Mutations in a minibinder against a T9SS type A sorting domain

A phenylalanine lay among the strands of the binding site, with isoleucine, tyrosine, lysine and arginine side chains nearby. It belonged to the target, a bacterial T9SS type A sorting domain-containing protein. All structures and binding effects described here were computed, not measured.

Target sequence: MVWKRALSDFGITSVNQINDEIPSGFELKQNYPNPFNPSTSIQFSVQSSRYVSLKVYDVVGREIATLVNNELPAGSYKYDFDGSKLSSGIYFYRLISGSFSEIKKMALIK

Starting minibinder, 67 residues: DPFPYPYPPFLSFTYKGREYDVDLLGEYRFPIFEKDGWEAIVSFDAPTRDRARVEAAAKAAIDRHDQ

Predicted starting complex, target first:
């Protein structure tokens, strides 16, 4: 039996680990569905245990949400993002972890 | 089924036959997207919002990325 650390040990309540496999690298995936109404899934992977920041911005570049801002163990993760209180439009999301930084956009169409 | 919402990037330009949008995130981060792209191909930081200076920096960043 392999002992696994619960994400709650890292103070994480809204992001879910997909499996126990160690990813080959850091990755930020395109959200699915895209366009979305009103919810979408953002998946990413962390190659080594470290601090992860996943944030959402609006079209004028204002930070409107912080989805992840915690240390995470190495793994693949999913965050279910709820846009029900946001206006239709383009949003950006950015994953930062160490030197890794990627930015993608997503479309909310209500 | 047209995309229903205007999407006004910080600036747009054509460079070496391709169209790009540059956006501003926060105070200093400028991600660069190809037209109709969903992923920033490269981004850069700049302390200016002068469009000519940002465009020049973006073109330099594209050139470095394409090497």
């Amino acid at each position: 039996m392999v002992w696994k650390r619960a994400l709650s040990d890292f103070g994480i309540t809204s992001v879910n680990q997909i499996n126990d496999e160690i990813p080959s690298g850091f990755e930020l995936k395109q959200n699915y569905p895209n366009p979305f109404n009103p919810s979408t899934s953002i998946q990413f992977s962390v190659q080594s245990s470290r601090y992860v920041s996943l944030k959402v911005y609006d079209v004028v570049g204002r930070e409107i949400a912080t989805l992840v801002n915690n240390e995470l163990p190495a793994g693949s993760y999913k965050y279910d993002f709820d846009g029900s209180k946001l206006s239709s439009g383009i949003y950006f999301y950015r994953l930062i972890s160490g030197s890794f930084s990627e930015i993608k956009k997503m479309a909310l169409i209500k | 089924d047209p995309f229903p919402y205007p999407y006004p990037p910080f600036l747009s330009f054509t460079y070496k036959g391709r169209e790009y949008d540059v956006d501003l995130l926060g105070e200093y981060r400028f991600p660069i997207f190809e037209k109709d792209g969903w992923e920033a191909i490269v981004s850069f930081d700049a302390p200016t919002r002068d469009r000519a200076r940002v465009e020049a920096a973006a073109k330099a960043a594209i050139d470095r990325h394409d090497q």

That phenylalanine, target F92, was contacted by binder residues Y7, D23, L25 and F33. Each round mutated the parent, meaning the best binder up to that point, and was compared with it.

Round 1. W38D was predicted to leave the binder far less able to bind the target. In the parent, this loop tryptophan lay against target I90, K105, M106 and A107, and its backbone hydrogen-bonded to that of K105. The variant could not be placed reliably on the target. A short, charged aspartate probably could not cover the surface that the indole ring had covered. W38 stayed.

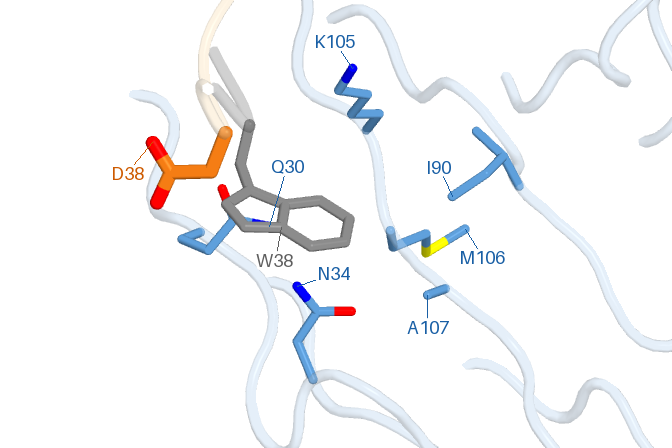
W38D overlaid on the parent's pose, with the old side chain in gray, the new one in orange and target residues, including I90, K105, M106 and A107, in blue. The close-ups each come from a single predicted structure, whose polar contacts are dashed; some don't hold up in repeat predictions, and the text doesn't count them.

Round 2. In silico, the F3V variant's affinity was about on par with the parent's. Binder F3, in the N-terminal loop, had rested on target I90 and I109, whereas valine found no lasting contact. The ring's packing therefore seemed to contribute little. The mutation was not kept.

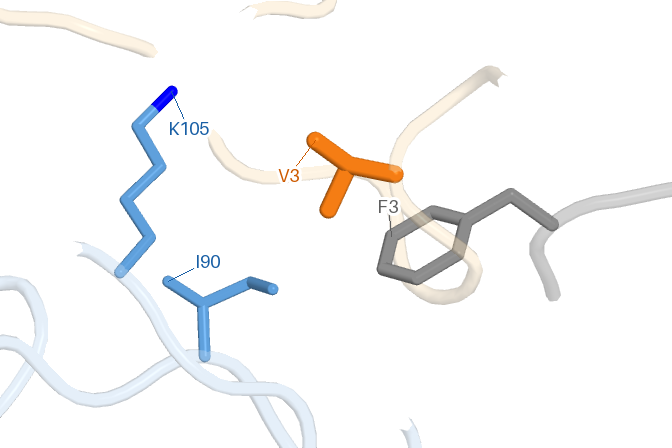
F3V near target I90 and K105, with the parent overlaid on the variant's pose.

Round 3. The D23F variant showed essentially unchanged predicted binding. Aspartate and phenylalanine both contacted target F92 from the binder's second strand. Pairing aromatic rings can be favorable, but here the new ring reached no further partner and brought no evident benefit. D23 remained.

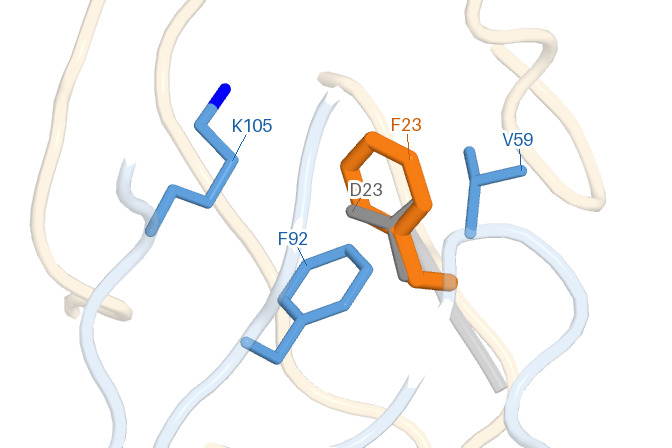
D23F beside target V59, F92 and K105.

Round 4. With A40P, the modelled binder appeared to bind far less tightly. Binder A40, in a loop, had touched target I103 and shared a backbone hydrogen bond with it. Proline lacks an amide hydrogen and restricts the backbone, and either property could explain why the variant had no dependable binding position. It was discarded.

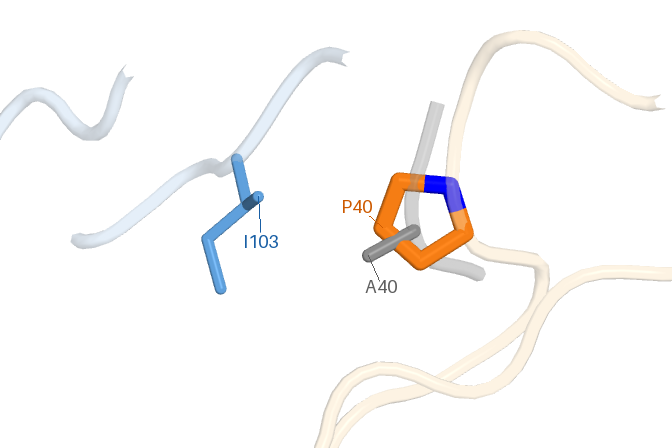
A40P beside target I103.

Round 5. Together, L24Q and L25Q were expected to leave the binder much less able to bind. In the binder's second strand, L25 had nestled against target Y57, F92 and I103, while L24 only grazed V60 and G61. No trustworthy complex emerged for the variant. A polar amide in the hydrophobic site of L25 was the likelier cause, although the mutations were not tested separately. Both leucines stayed.

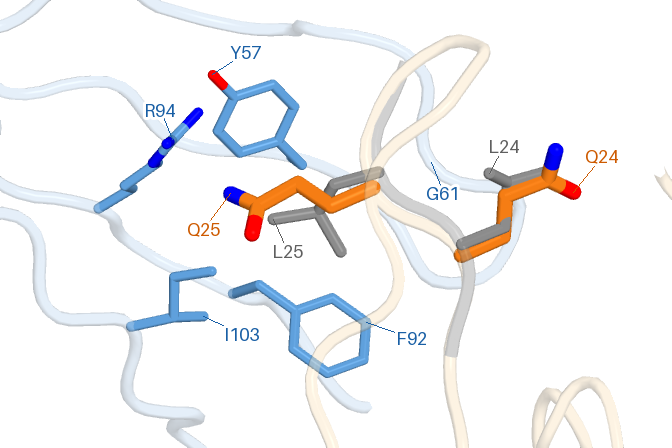
L24Q and L25Q overlaid on the parent's pose, with target Y57, G61, F92, R94 and I103.

Round 6. The Y5D variant's computed affinity declined relative to the parent's. Binder Y5 had lain over target G89, where the absence of a side chain can let a ring approach the backbone. Aspartate merely brushed target I90. Elsewhere, binder P4 gained contact with target S88 and binder Y7 traded I90 for V60, while binder G37 lost its hydrogen bond to K105 and A40 its packing on I103. The tyrosine may have helped seat its loop, and it was retained.

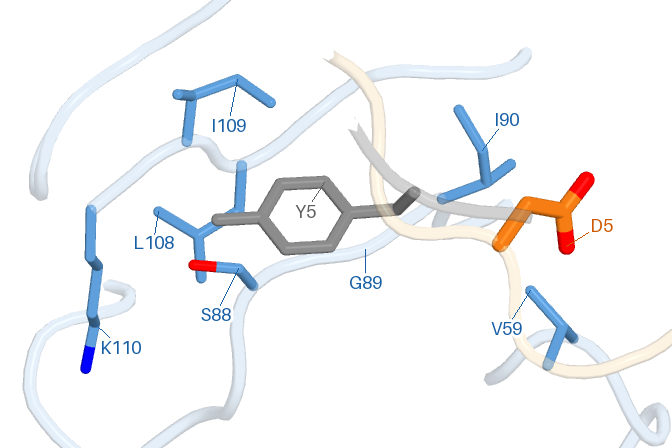
Y5D near target S88, G89, I90 and I109.

Round 7. The P31V variant showed much poorer predicted binding. P31, in the binder's third strand, had sat against target I103, and the variant's placement was uncertain. Since valine is also small and nonpolar, the loss suggested a need for proline's ring shape or backbone constraint. The parent was unchanged.

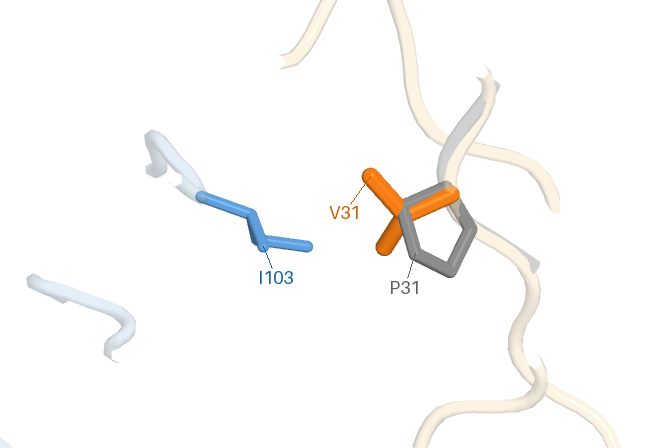
P31V overlaid on the parent's pose beside target I103.

Round 8. With E39T and V42A, the binder appeared in the models to bind more tightly. Binder E39, in a loop, had formed a salt bridge with target K104 but also sat near the negative charge of target E102. Threonine packed against both and hydrogen-bonded to K104, plausibly removing repulsion while keeping a polar link. Binder G37 lost its hydrogen bond to target K105. Position 42, in the fourth strand, made no persistent target contact before or after, but an indirect contribution could not be excluded. Both mutations were carried forward.

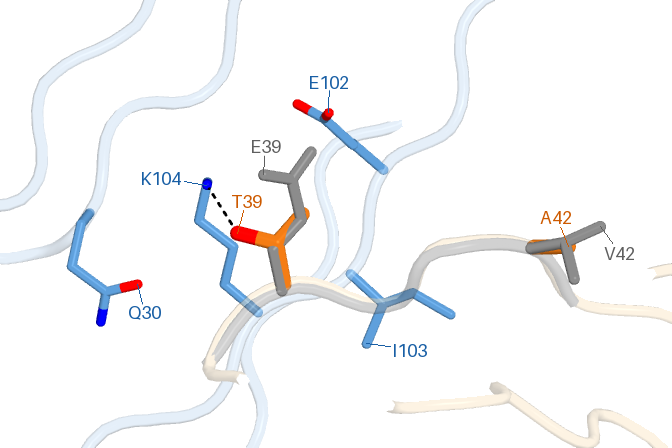
E39T and V42A, with target Q30, E102, I103 and K104.

Round 9. The pair F3Y and F33Y was predicted to leave the binder far less able to bind. In this parent, F3 had no stable hold on the target, whereas F33, in the third strand, pressed against target F92 and K105. The variant lacked a well-defined bound position. An added hydroxyl at position 33 may have been crowded or buried without a partner, though its effect was not separated from that of F3Y. Neither was kept.

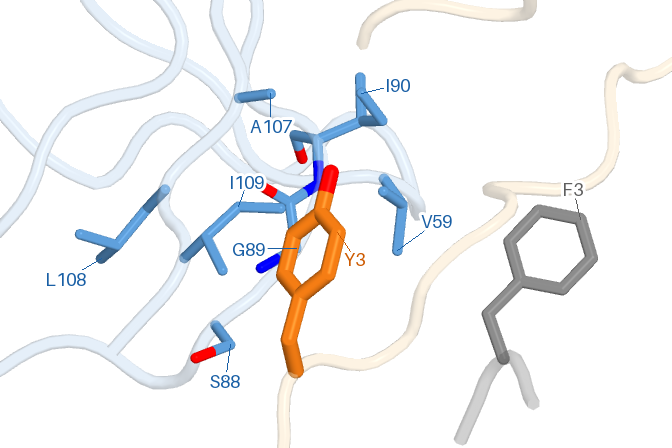
F3Y overlaid on the parent's pose, near target G89, I90, A107 and I109.

Round 10. P31V was tried on the parent carrying E39T and V42A, and affinity in silico fell sharply. The proline had still been touching target I103, and valine again gave no reliable complex. The apparent need for proline thus held in both backgrounds, and P31 stayed.

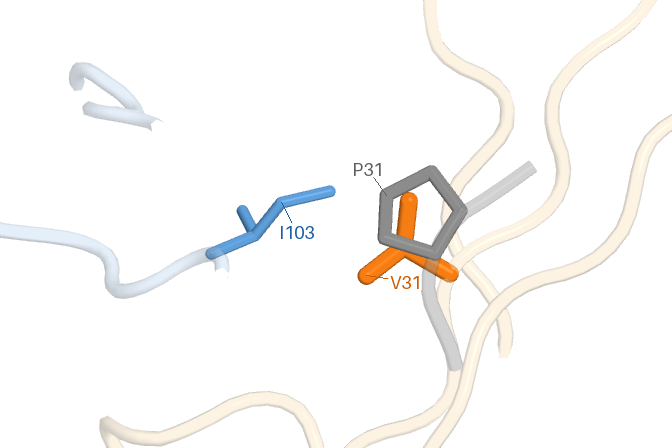
P31V beside target I103.

Round 11. W38D, made on that same parent, showed far poorer predicted binding. This time the variant's contacts could be read. Aspartate preserved the backbone hydrogen bond to target K105 and a contact with Q30, but lost the tryptophan's packing against I90, K105, M106 and A107. Backbone pairing was apparently insufficient without the large side chain. The mutation was dropped.

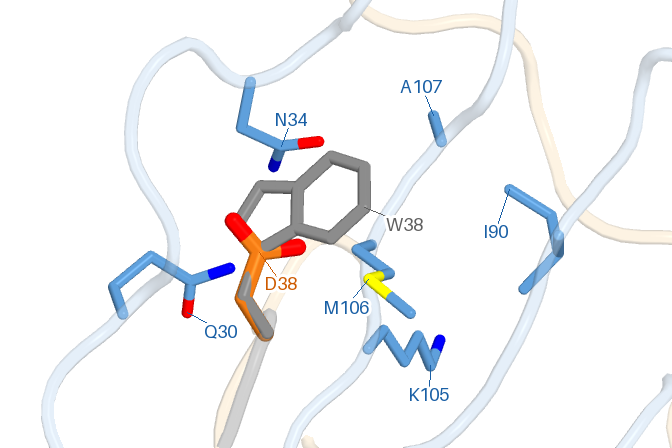
W38D among target Q30, N34, I90, K105, M106 and A107.

Round 12. With R29W, the modelled binder appeared to hold the target more tightly. Binder R29, in the third strand, had lain against target R94 and I103, bringing like charges together. Tryptophan kept both contacts without the repulsion, and an aromatic face is generally a good partner for arginine. Binder Y5 also gained contact with target G89, while binder A40 stopped packing against I103. R29W became part of the parent.

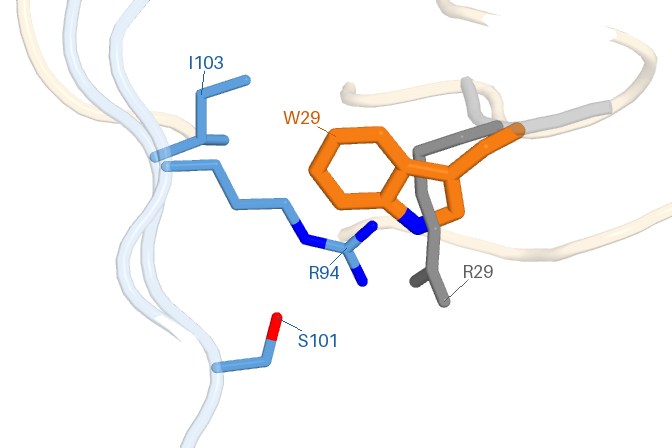
R29W beside target R94, S101 and I103.

Round 13. The D23E variant's computed affinity dropped below the parent's. Glutamate touched target F92, as aspartate had. Binder F3 gained contacts with target A107 and I109, and binder G37 a hydrogen bond to K105, while binder Y7 and W38 lost contact with K105 and Q30, respectively. These mixed changes did not explain the decline, and size alone was an unlikely cause because phenylalanine had been tolerated here. D23 was retained.

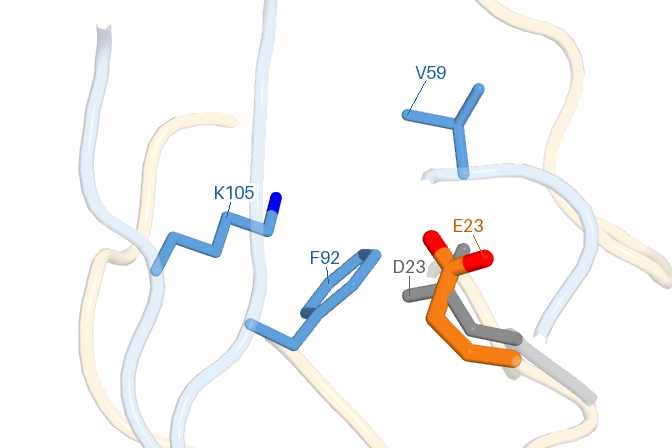
D23E beside target V59, F92 and K105.

Round 14. The variant combining Y5N and L25F showed much poorer binding in the predictions. Binder Y5 had covered target S88, G89 and I109, whereas asparagine reached only V59. F25 kept the leucine's contacts with target Y57, F92 and I103 and added G61, but the backbone hydrogen bond between binder G26 and G61 disappeared, as did the contact of binder W38 with Q30. Loss of the tyrosine ring, crowding by the phenylalanine, or both could have been responsible. The parent stood.

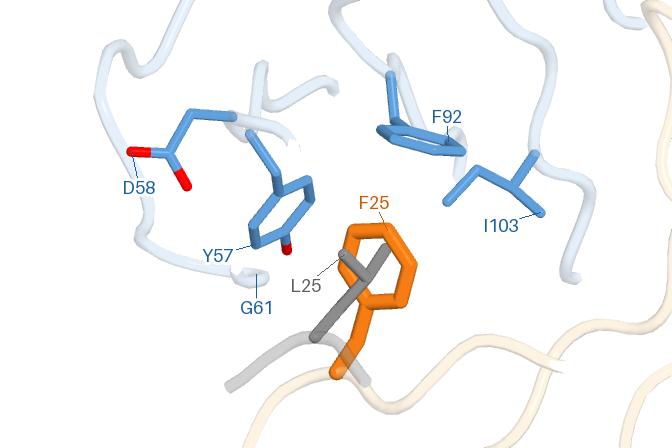
L25F among target Y57, D58, G61, F92 and I103.

Round 15. W38Y was expected to leave the binder far less able to bind. Tyrosine maintained contact with target Q30, N34 and K105, along with the backbone hydrogen bond, but no longer reached I90, M106 or A107. Taken with the aspartate results, this suggested that the site required the breadth of tryptophan's fused rings. W38 remained.

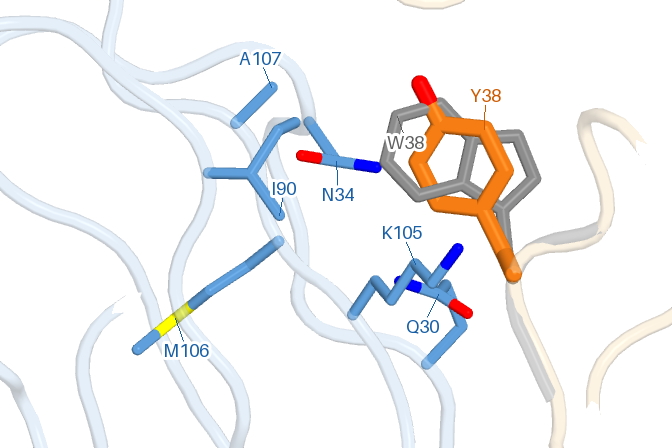
W38Y among target Q30, N34, I90, K105, M106 and A107.

Round 16. In silico, the F33M variant's affinity declined steeply from the parent's. Binder F33 had packed against target F92 and K105, and with methionine no credible bound arrangement was found. A flexible hydrophobic chain probably could not replace a flat, rigid ring against an aromatic neighbor and the lysine's hydrocarbon stem. The mutation was not kept.

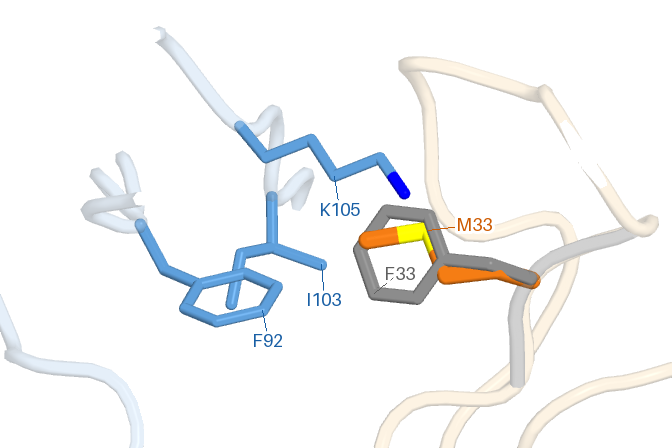
F33M beside target F92, I103 and K105.

Round 17. The F3L variant showed better predicted binding. Binder F3 had rested on target I90 in this parent, while leucine only skimmed I90 and K105, and binder W38 lost its contact with Q30. The contacts offered no clear explanation for the gain. F3L was kept.

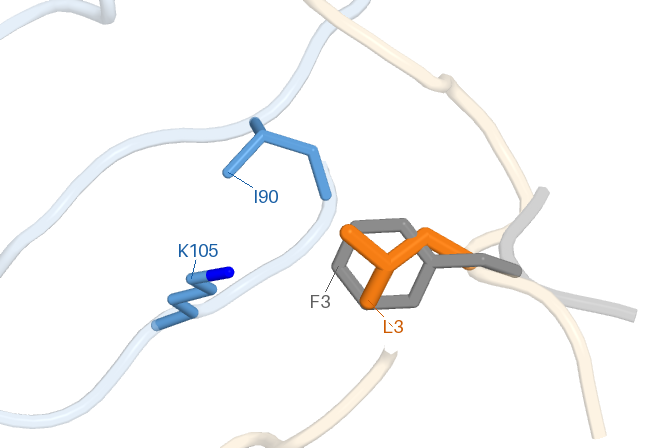
F3L near target I90 and K105.

The best design overall carried F3L, R29W, E39T and V42A. It was predicted to bind far better than the starting minibinder, and its interface was modelled with confidence.

Final sequence: DPLPYPYPPFLSFTYKGREYDVDLLGEYWFPIFEKDGWTAIASFDAPTRDRARVEAAAKAAIDRHDQ

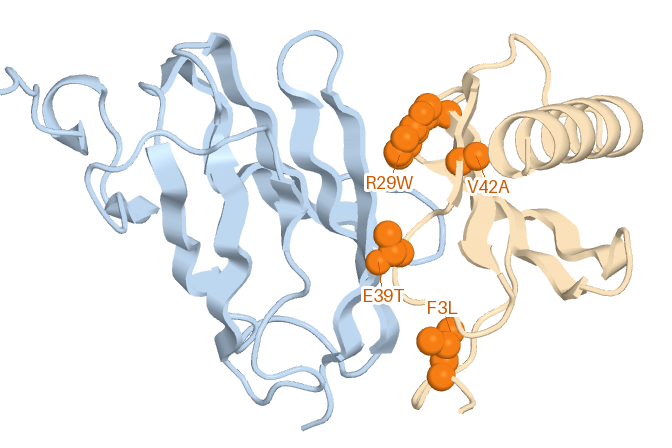
The final complex, with the target in pale blue, the binder in pale orange and the side chains changed by F3L, R29W, E39T and V42A as orange spheres.

The predictions favored a binder that covered the target's strands with closely fitted hydrophobic side chains. That meant tryptophan at binder position 38, spanning target I90 and K105 to A107, phenylalanine at 33 against F92 and K105, and proline at 31 against I103. Leucine at 25 appeared to suit target Y57, F92 and I103, although it was only mutated in pairs. Tyrosine was preferred at binder position 5, over target G89, and the untested Y7 also lay against F92. Backbone hydrogen bonds tied binder G26, W38 and A40 to target G61, K105 and I103, respectively.

Around this core, the predictions favored removing like-charge pairs, with tryptophan at binder position 29 beside target R94 and, in combination with V42A, threonine at 39 beside E102 and K104. Leucine did best at position 3, and position 23 accepted aspartate or phenylalanine but fared worse with glutamate. The changes to avoid, by these predictions, were proline at 40, polar side chains in place of the main packing residues, and even mild-looking substitutions at 31, 33 and 38.